# Nanobody replacements against a TilS substrate-binding domain

The target is a TilS substrate-binding domain-containing protein from Micrococcales incertae sedis, and the sequence used here may represent only one domain of it. The site is largely helical, with small and aliphatic side chains lying among charged ones, and it takes in the loop at the N-terminus. The binder is a nanobody (VHH) of 118 residues. All structures and binding outcomes described here are computed predictions, and none comes from an experimental measurement.

Target sequence: MLDVGALADAPRALRTRALRSAATRAGSVPGALSAAHAEALDALVTRWHGQGPVHLPGPVLGSRECGRLVLRAVGAARTPSPGSDPAPHP

Starting nanobody: EVQLQESGGGLVQAGGSLRLSCAASGSTSSIYQMGWYRQAPGKQREVVAVIDSDGYTYYVDSVKGRFTISRDNAKNTVYLQMNSLKPEDTAVYYCNVVDARTFRLGEWGKGTLVTVSS

The two are predicted to dock like this:
Amino acid sequence: MLDVGALADAPRALRTRALRSAATRAGSVPGALSAAHAEALDALVTRWHGQGPVHLPGPVLGSRECGRLVLRAVGAARTPSPGSDPAPHP
Amino acid sequence: EVQLQESGGGLVQAGGSLRLSCAASGSTSSIYQMGWYRQAPGKQREVVAVIDSDGYTYYVDSVKGRFTISRDNAKNTVYLQMNSLKPEDTAVYYCNVVDARTFRLGEWGKGTLVTVSS
Repeated sequence: MLDVGALADAPRALRTRALRSAATRAGSVPGALSAAHAEALDALVTRWHGQGPVHLPGPVLGSRECGRLVLRAVGAARTPSPGSDPAPHP
Repeated sequence: EVQLQESGGGLVQAGGSLRLSCAASGSTSSIYQMGWYRQAPGKQREVVAVIDSDGYTYYVDSVKGRFTISRDNAKNTVYLQMNSLKPEDTAVYYCNVVDARTFRLGEWGKGTLVTVSS
């Protein structure tokens, strides 16, 4: 849901805080998010080469999809339902 | 959508001070960060200072110790106190906000010109 271009253009300190905040909103436990987790998420933005999802405590998956960074709780089947946001492609 | 109004720019001598203000209106409930950016002629727009909803502040190195960002959440207003101004601070200054869900910036306004003479 986060715009990868906007994240890439931001200073690292602000990008890292945004990534941790997004993971927390998706269901990660804030105290369990390590520097290694933040670095793995950051690589989806700054060192993208088609790698698979990042596994975060919660559990939450972080992935890059269509130029967006998507964070979602594991085991949540995303069925089309009322209140689901559409894909965040501009 | 969020609407932004910058003010406080002007001409000032080196060593002087200015205070910029920016009021946000409209759909302000999703604002995560409020910040100041600047663009000097022939240069890319750069981040100057950002304050998030938790009160964390970020400053670009060239302004640390001279500029102070603050926000008034009741008024949805962000301020930039600029002290010890240098000619290299000359730029059009813009405020913007970052949405919590997408991390996207809002639409850029016209900005406010700050000119620092030597």

Residues are numbered sequentially along each chain, without an antibody numbering scheme. In the starting model, the nanobody's CDR1 residue Y32 rests on target A18 and S21, and framework V47 meets target P11. In CDR2, V50, Y56 and Y58 cover the target's P11, L14 and R17, while D52 and D54 form salt bridges with R17. In CDR3, the backbone of A100 hydrogen-bonds to target R25, T102 pairs with target D3, F103 sits among nonpolar helix residues, and R104 lies near target D3 and R68.

Each design is built on, and compared with, the best one so far, called the parent.

## Design 1: L105Y

L105, in the nanobody's CDR3, has no lasting contact with the target. On replacement with tyrosine, predicted binding improves relative to the starting sequence. Y105 lies against target A6, so the longer, flatter side chain probably reaches a nonpolar surface that leucine misses. This design becomes the parent.

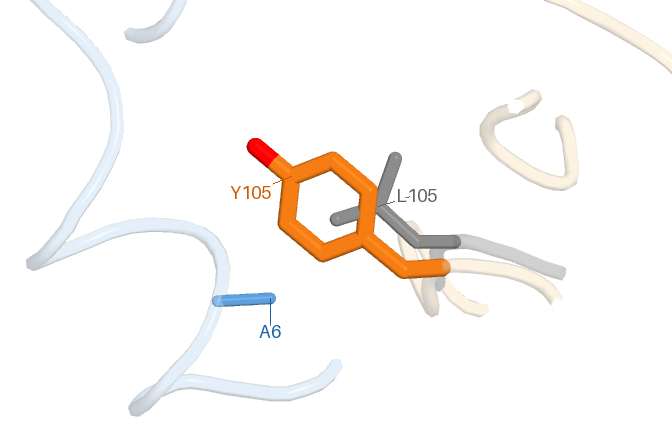
L105Y beside target A6, with the old side chain in gray, the new one in orange and target residues in blue. Dashes in these pictures mark polar contacts in a single prediction; only those that persist from model to model count as bonds in the text.

## Design 2: Y32D

In the parent, CDR1 residue Y32 leans on target A18. With Y32D applied, binding is expected to be enhanced. D32 holds no steady contact, so the contacts do not explain the gain, although an acid may suit the positive charge around target R17. The parent now carries L105Y/Y32D.

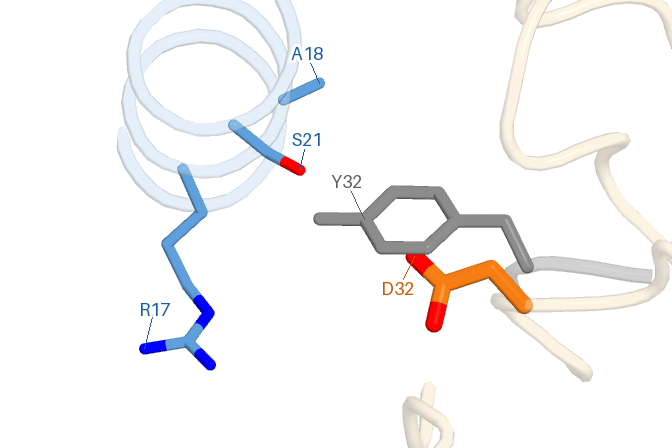
Y32D with target R17, A18 and S21.

## Design 3: D54G

D54 of CDR2 forms a salt bridge with target R17. The predicted consequence of D54G is essentially preserved binding. Glycine makes no persistent contact, while nanobody F103 gains one with target L2. The bridge seems dispensable, perhaps because D52 also pairs with R17. The parent is kept.

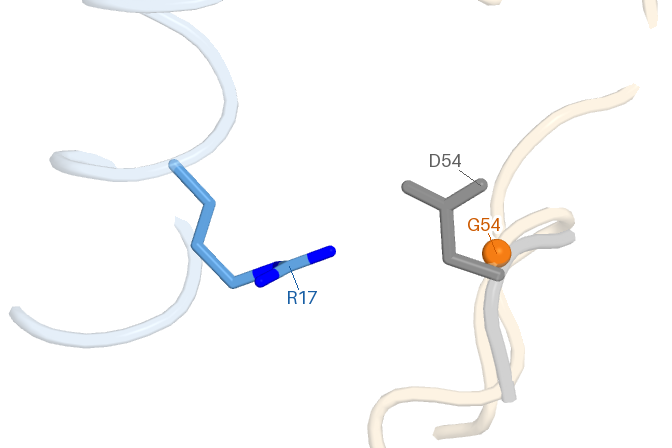
D54G with target R17.

## Design 4: Y56D

The ring of CDR2 residue Y56 lies across target L14 and R17. Weaker binding is computed for Y56D. D56 forms a salt bridge with R17, but the bridge from D54 disappears; elsewhere, the backbone of nanobody R101 bonds to target R25 and F103 reaches target L2. The likely cost is that cover over L14 is surrendered for an ion pair that only supplants another. The replacement is dropped.

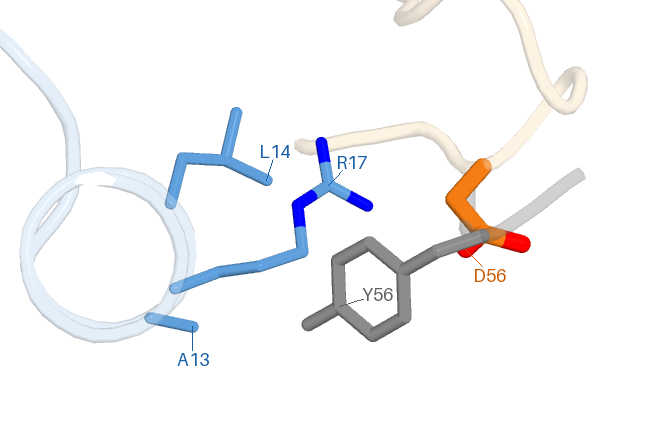
Y56D with target A13, L14 and R17.

## Design 5: Y56G

Y56G removes the side chain that spans target L14 and R17. Predicted binding is greatly weakened relative to the parent, which is retained. The complex has no reliable pose, so new contacts cannot be read. Loss of the ring's packing surface is a plausible cause, and glycine may also loosen CDR2.

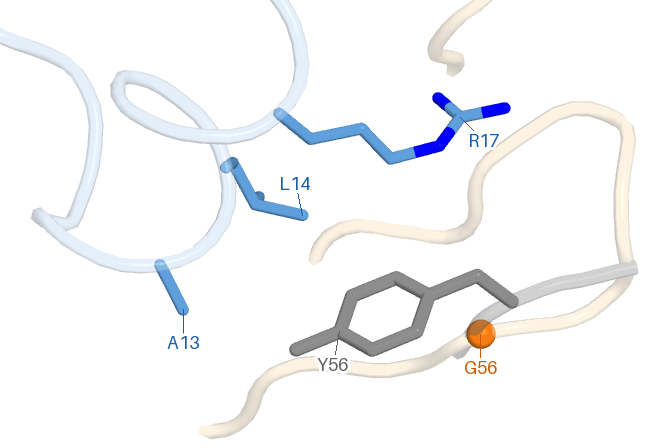
Y56G with target A13, L14 and R17.

## Design 6: Y56T/T102K/F103E

In the parent, Y56 covers target L14 and R17, T102 makes a backbone-to-backbone hydrogen bond with target D3, and F103 nestles among target A6, L7, A10 and A18. With Y56T/T102K/F103E applied, binding is expected to be sharply reduced, and the design is discarded. No trustworthy arrangement emerges. Glutamate is a poor chemical match for the nonpolar surroundings of position 103, but the loss cannot be assigned to any one replacement.

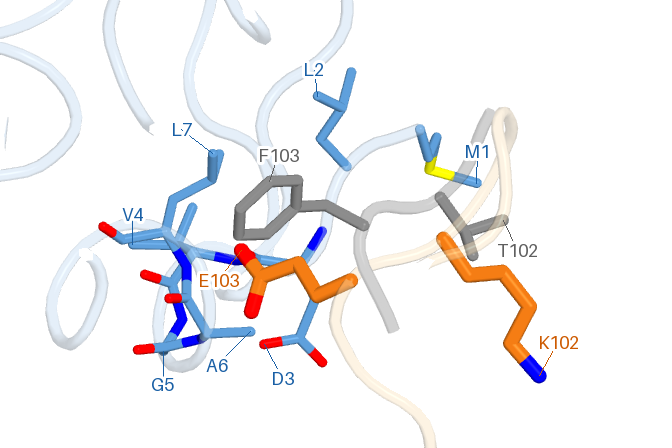
T102K and F103E with target M1 through L7, the variant laid onto the parent's pose.

## Design 7: Y56F

Y56F takes only the hydroxyl from the ring that rests on target L14 and R17. The modelled consequence is binding much like the parent's. F56 keeps those partners and adds target A13, and nanobody R104 no longer sits close to target R68. This suggests that the ring does the work at position 56, with little help from the hydroxyl. The parent keeps its tyrosine.

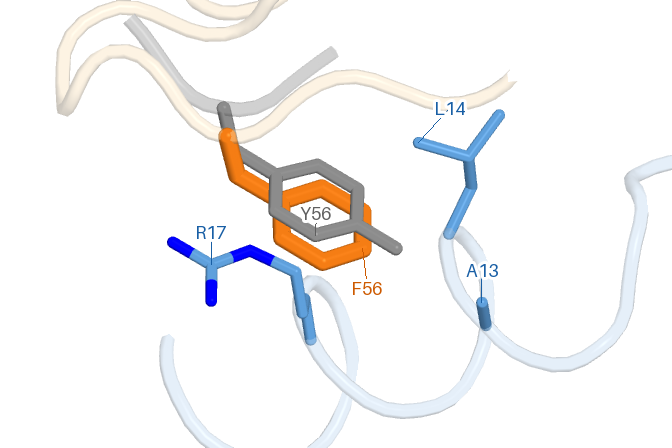
Y56F with target A13, L14 and R17.

## Design 8: R101S

CDR3 residue R101 only grazes target M1, L2 and R25. Essentially unaltered binding is computed for R101S. Serine brushes the same residues just as lightly, which suggests that neither the length nor the charge of arginine contributes much here. The parent is unchanged.

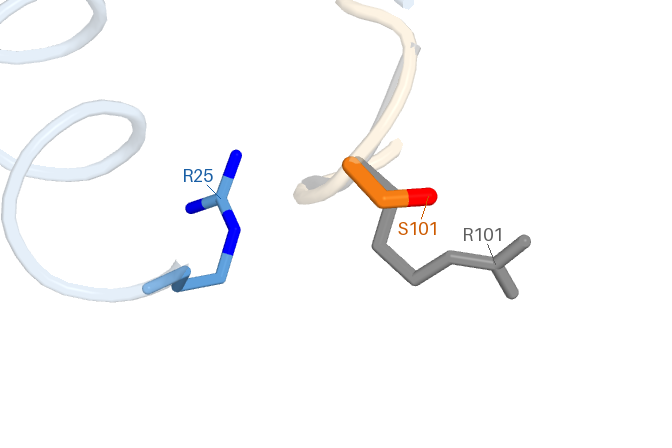
R101S with target R25.

## Design 9: T102W

T102 of CDR3 hydrogen-bonds through its backbone to that of target D3. With tryptophan in its place, predicted binding falls far below the parent's. The pose shifts: W102 settles on target A6, L7, A10, L14 and A18, while F103 loses A6, L7 and A10. The indole appears to compete with F103 for the same patch, at the expense of the backbone pairing. Extensive contact by a new side chain can thus accompany a poorer interface overall, and T102 is retained.

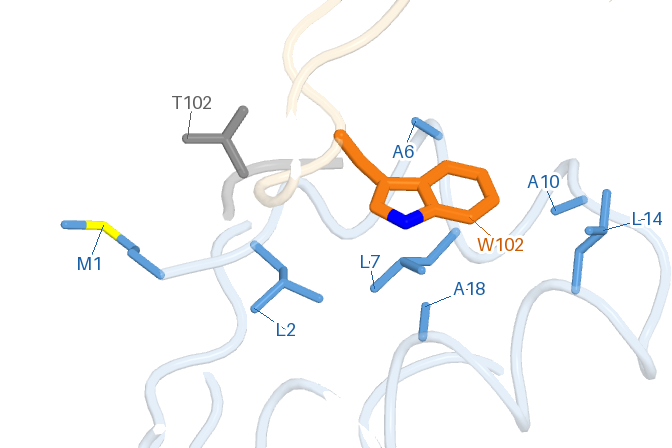
T102W with target M1, L2, A6, L7, A10, L14 and A18.

## Design 10: F103K

The ring of CDR3 residue F103 is surrounded by target A6, L7, A10 and A18. With F103K applied, binding is expected to be severely reduced, and the replacement is not kept. The nanobody cannot be placed with confidence. Lysine lacks the broad face of the ring and would bring a charge among alanine and leucine side chains that cannot compensate for it.

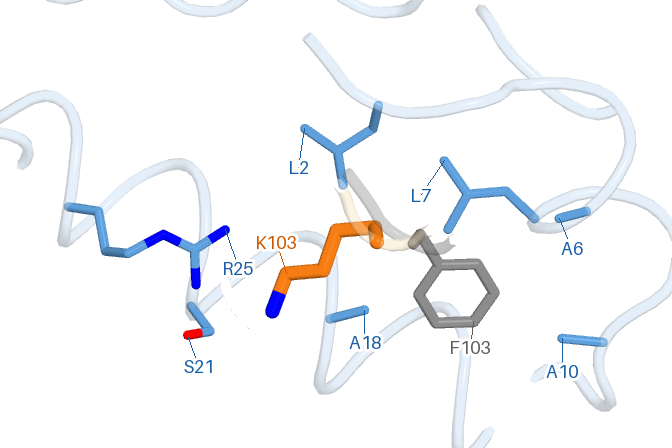
F103K with target L2, A6, L7, A10 and A18, the variant laid onto the parent's pose.

## Design 11: F103M

F103M offers the same patch of target A6, L7, A10 and A18 a flexible, nonpolar side chain. The predicted consequence is greatly weakened binding, so phenylalanine stays. Again there is no dependable pose. Since methionine is uncharged, hydrophobicity alone seems insufficient; the shape and rigidity of the ring probably matter too.

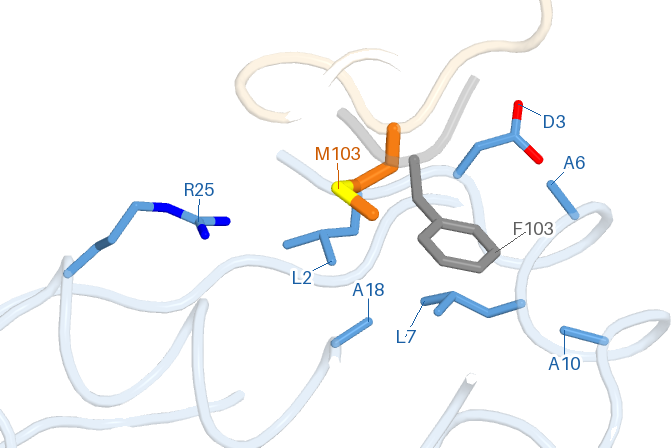
F103M with target L2, A6, L7, A10 and A18, the variant laid onto the parent's pose.

## Design 12: R104W

R104, in CDR3, lies against target D3 and close to the like charge of target R68. Much weaker binding is computed for R104W, which is set aside. The model finds no convincing pose, leaving the cause uncertain. Any relief of repulsion may be outweighed by the loss of a positive charge near D3 or by the bulk of the indole.

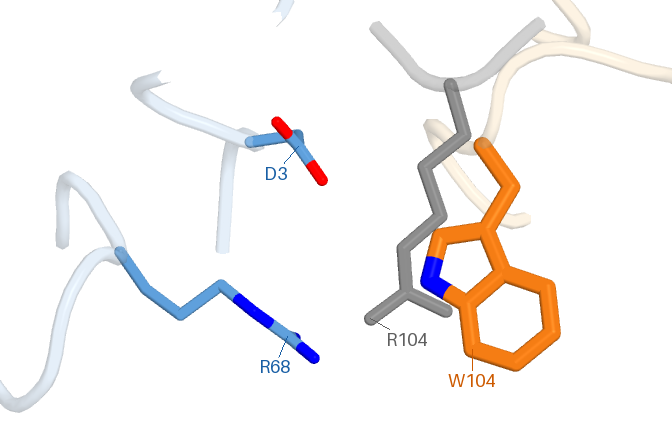
R104W with target D3 and R68, the variant laid onto the parent's pose.

## Design 13: R101Y/T102I/F103I

These replacements alter consecutive CDR3 residues: R101, which skims target M1, L2 and R25; T102, which bonds to the backbone of D3; and F103, which fills the patch around A6, L7, A10 and A18. Predicted binding is strongly weakened relative to the parent, which stands. The pose is too uncertain to interpret. Losing the F103 ring could be enough, given the single replacements there, but this design does not separate the effects.

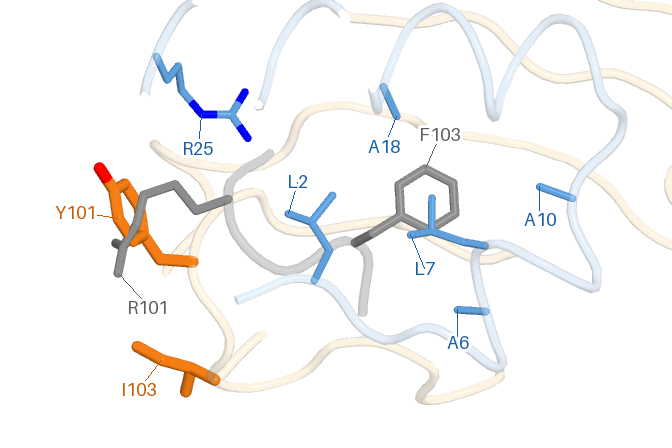
R101Y and F103I with target L2, A6, L7, A10, A18 and R25, the variant laid onto the parent's pose.

## Design 14: Y58L

CDR2 residue Y58 rests on target P11 and L14. With Y58L applied, binding is expected to be reduced. Leucine touches the same residues, and nanobody F103 gains target L2, so the contacts do not account for the decline. A branched side chain may simply fit this surface less well in the parent's pose. The replacement is not carried forward.

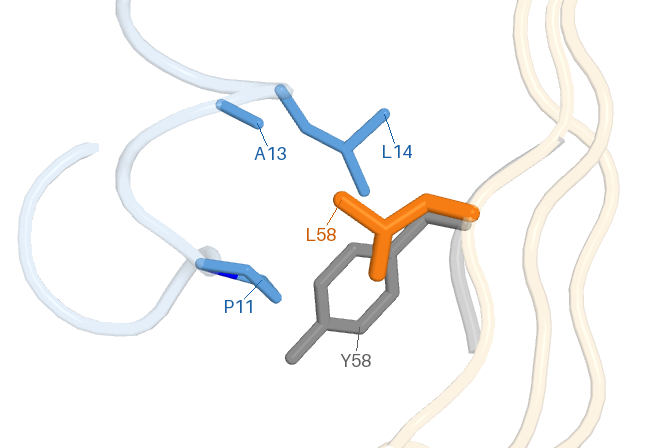
Y58L with target P11, A13 and L14.

## Design 15: D54Y

D54Y puts an aromatic ring in place of the CDR2 acid that pairs with target R17. The modelled consequence is a large loss of binding, and the parent is retained. No credible pose is obtained. Because glycine is tolerated here, the missing salt bridge is an unlikely explanation by itself; tyrosine more probably crowds the interface or disturbs the CDR2 turn.

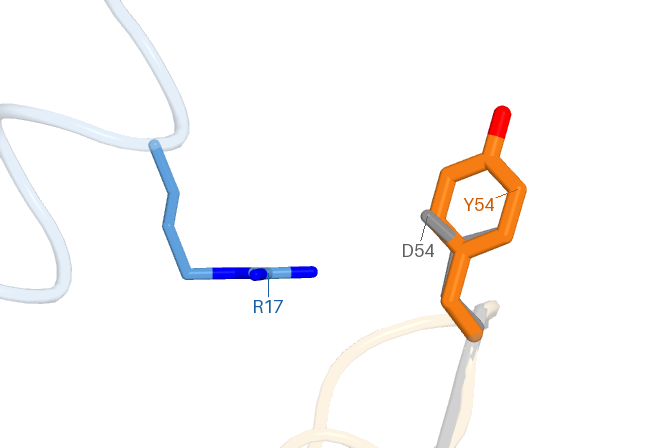
D54Y with target R17.

## Design 16: Y56Q

Y56Q exchanges the ring over target L14 and R17 for a flexible amide. Far weaker binding is computed for this design, which is discarded. Its placement on the target is unresolved. Glutamine has some of tyrosine's reach, but presumably cannot supply the flat, nonpolar face that phenylalanine preserves.

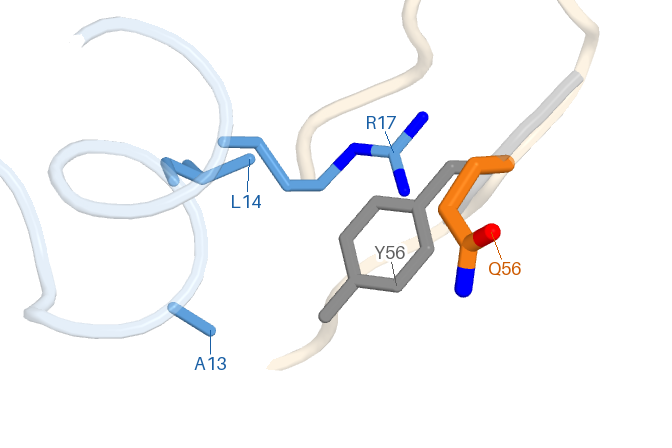
Y56Q with target A13, L14 and R17, the variant laid onto the parent's pose.

## Design 17: Q33E/D52A/F103R

In the parent, Q33 of CDR1 has only glancing contact with target L14, D52 of CDR2 forms a salt bridge with R17, and F103 of CDR3 occupies the patch of A6, L7, A10 and A18. Together, the replacements leave predicted binding far below the parent's, and none is kept. No pose is reliable. The design removes both an ion pair and a well-packed ring, so it cannot show the separate worth of D52 or the effect of Q33E.

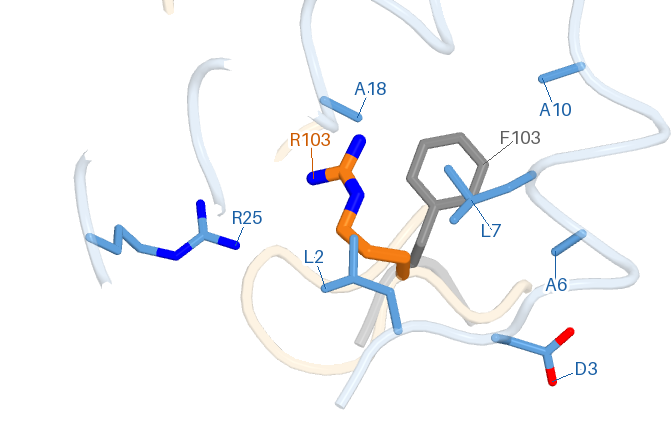
F103R with target L2, A6, L7, A10 and A18, the variant laid onto the parent's pose.

## Design 18: Y56N

Y56N places a short amide where the parent's ring covers target L14 and R17. With it applied, binding is expected to be reduced, and Y56 is retained. N56 has no stable contact. Nanobody F103 gains target L2, and Y105 both packs against and hydrogen-bonds to target D9, but these gains apparently do not make up for the ring. The contacts leave unclear why asparagine and aspartate cost less than glutamine or glycine.

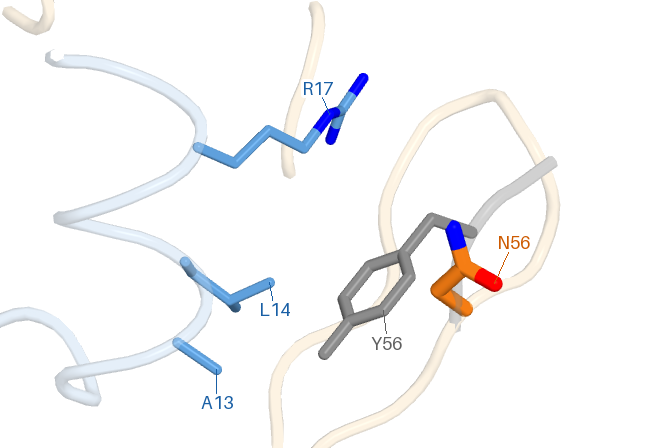
Y56N with target A13, L14 and R17.

## Design 19: Q33H/D54G/Y58S

In the parent, Q33 of CDR1 just brushes target L14, while in CDR2, D54 pairs with R17 and Y58 lies on P11 and L14. The predicted consequence of Q33H/D54G/Y58S is strengthened binding, and this design becomes the parent.

H33 now packs against L14, S58 keeps only P11, and G54 has no steady partner. The surrounding contacts also rearrange. Nanobody D32 gains a salt bridge with R17, V50 moves from L14 to P11, Y56 gives up R17 and gains P11, and the backbone bond from A100 to target R25 is lost. One reading is that a smaller residue at position 58 lets the nanobody reseat, with H33 taking over at L14 and D32 at R17. D54G alone makes little predicted difference and the other replacements are untested singly, so the gain belongs to the combination.

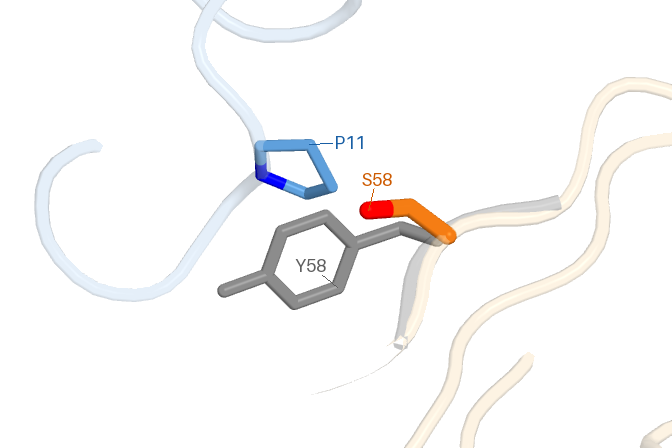
Y58S with target P11, the old binder laid onto the new pose.

## The resulting nanobody

Design 19 is the best overall and carries Y32D/Q33H/D54G/Y58S/L105Y. Its predicted binding is far better than that of the starting nanobody, although the modelled interface is only moderately confident.

Final sequence: EVQLQESGGGLVQAGGSLRLSCAASGSTSSIDHMGWYRQAPGKQREVVAVIDSGGYTSYVDSVKGRFTISRDNAKNTVYLQMNSLKPEDTAVYYCNVVDARTFRYGEWGKGTLVTVSS

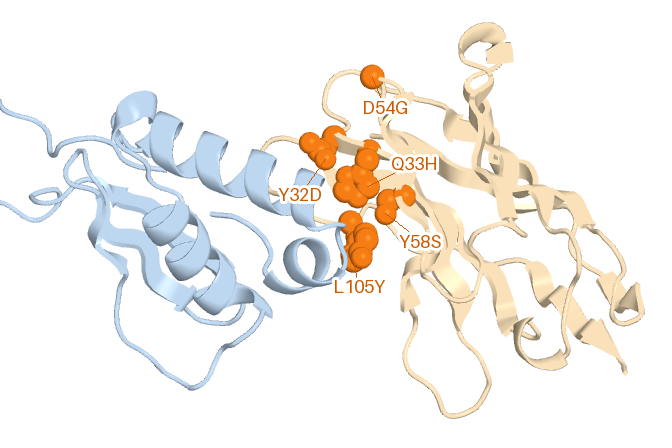
The whole final complex, with the target in pale blue, the binder in pale orange and side chains that differ from the start as orange spheres.

## What the target wants from a binder

The predictions favor a CDR3 with phenylalanine at position 103, seated among target L2, A6, L7, A10 and A18. Beside it, they favor the compact T102, paired with the backbone of target D3, and arginine over tryptophan at 104 despite the nearby target R68. Tyrosine at 105 extends the interface to target A6 and, in the final model, D9. Position 101 accepts serine as readily as arginine.

Around target P11, A13 and L14, the predictions favor an aromatic ring at binder position 56, either tyrosine or phenylalanine. H33 on L14 and S58 on P11 are supported as a combination with G54, with V50 also resting on P11. Target R17 is met by acids at binder positions 32 and 52, while position 54 can do without its charge.

The changes to avoid, on these predictions, are removing the ring at 56 or 103, introducing a bulky aromatic residue at 54, 102 or 104, and placing leucine at 58. A new salt bridge or a broader contact is not favored when it displaces the packing of Y56 or F103.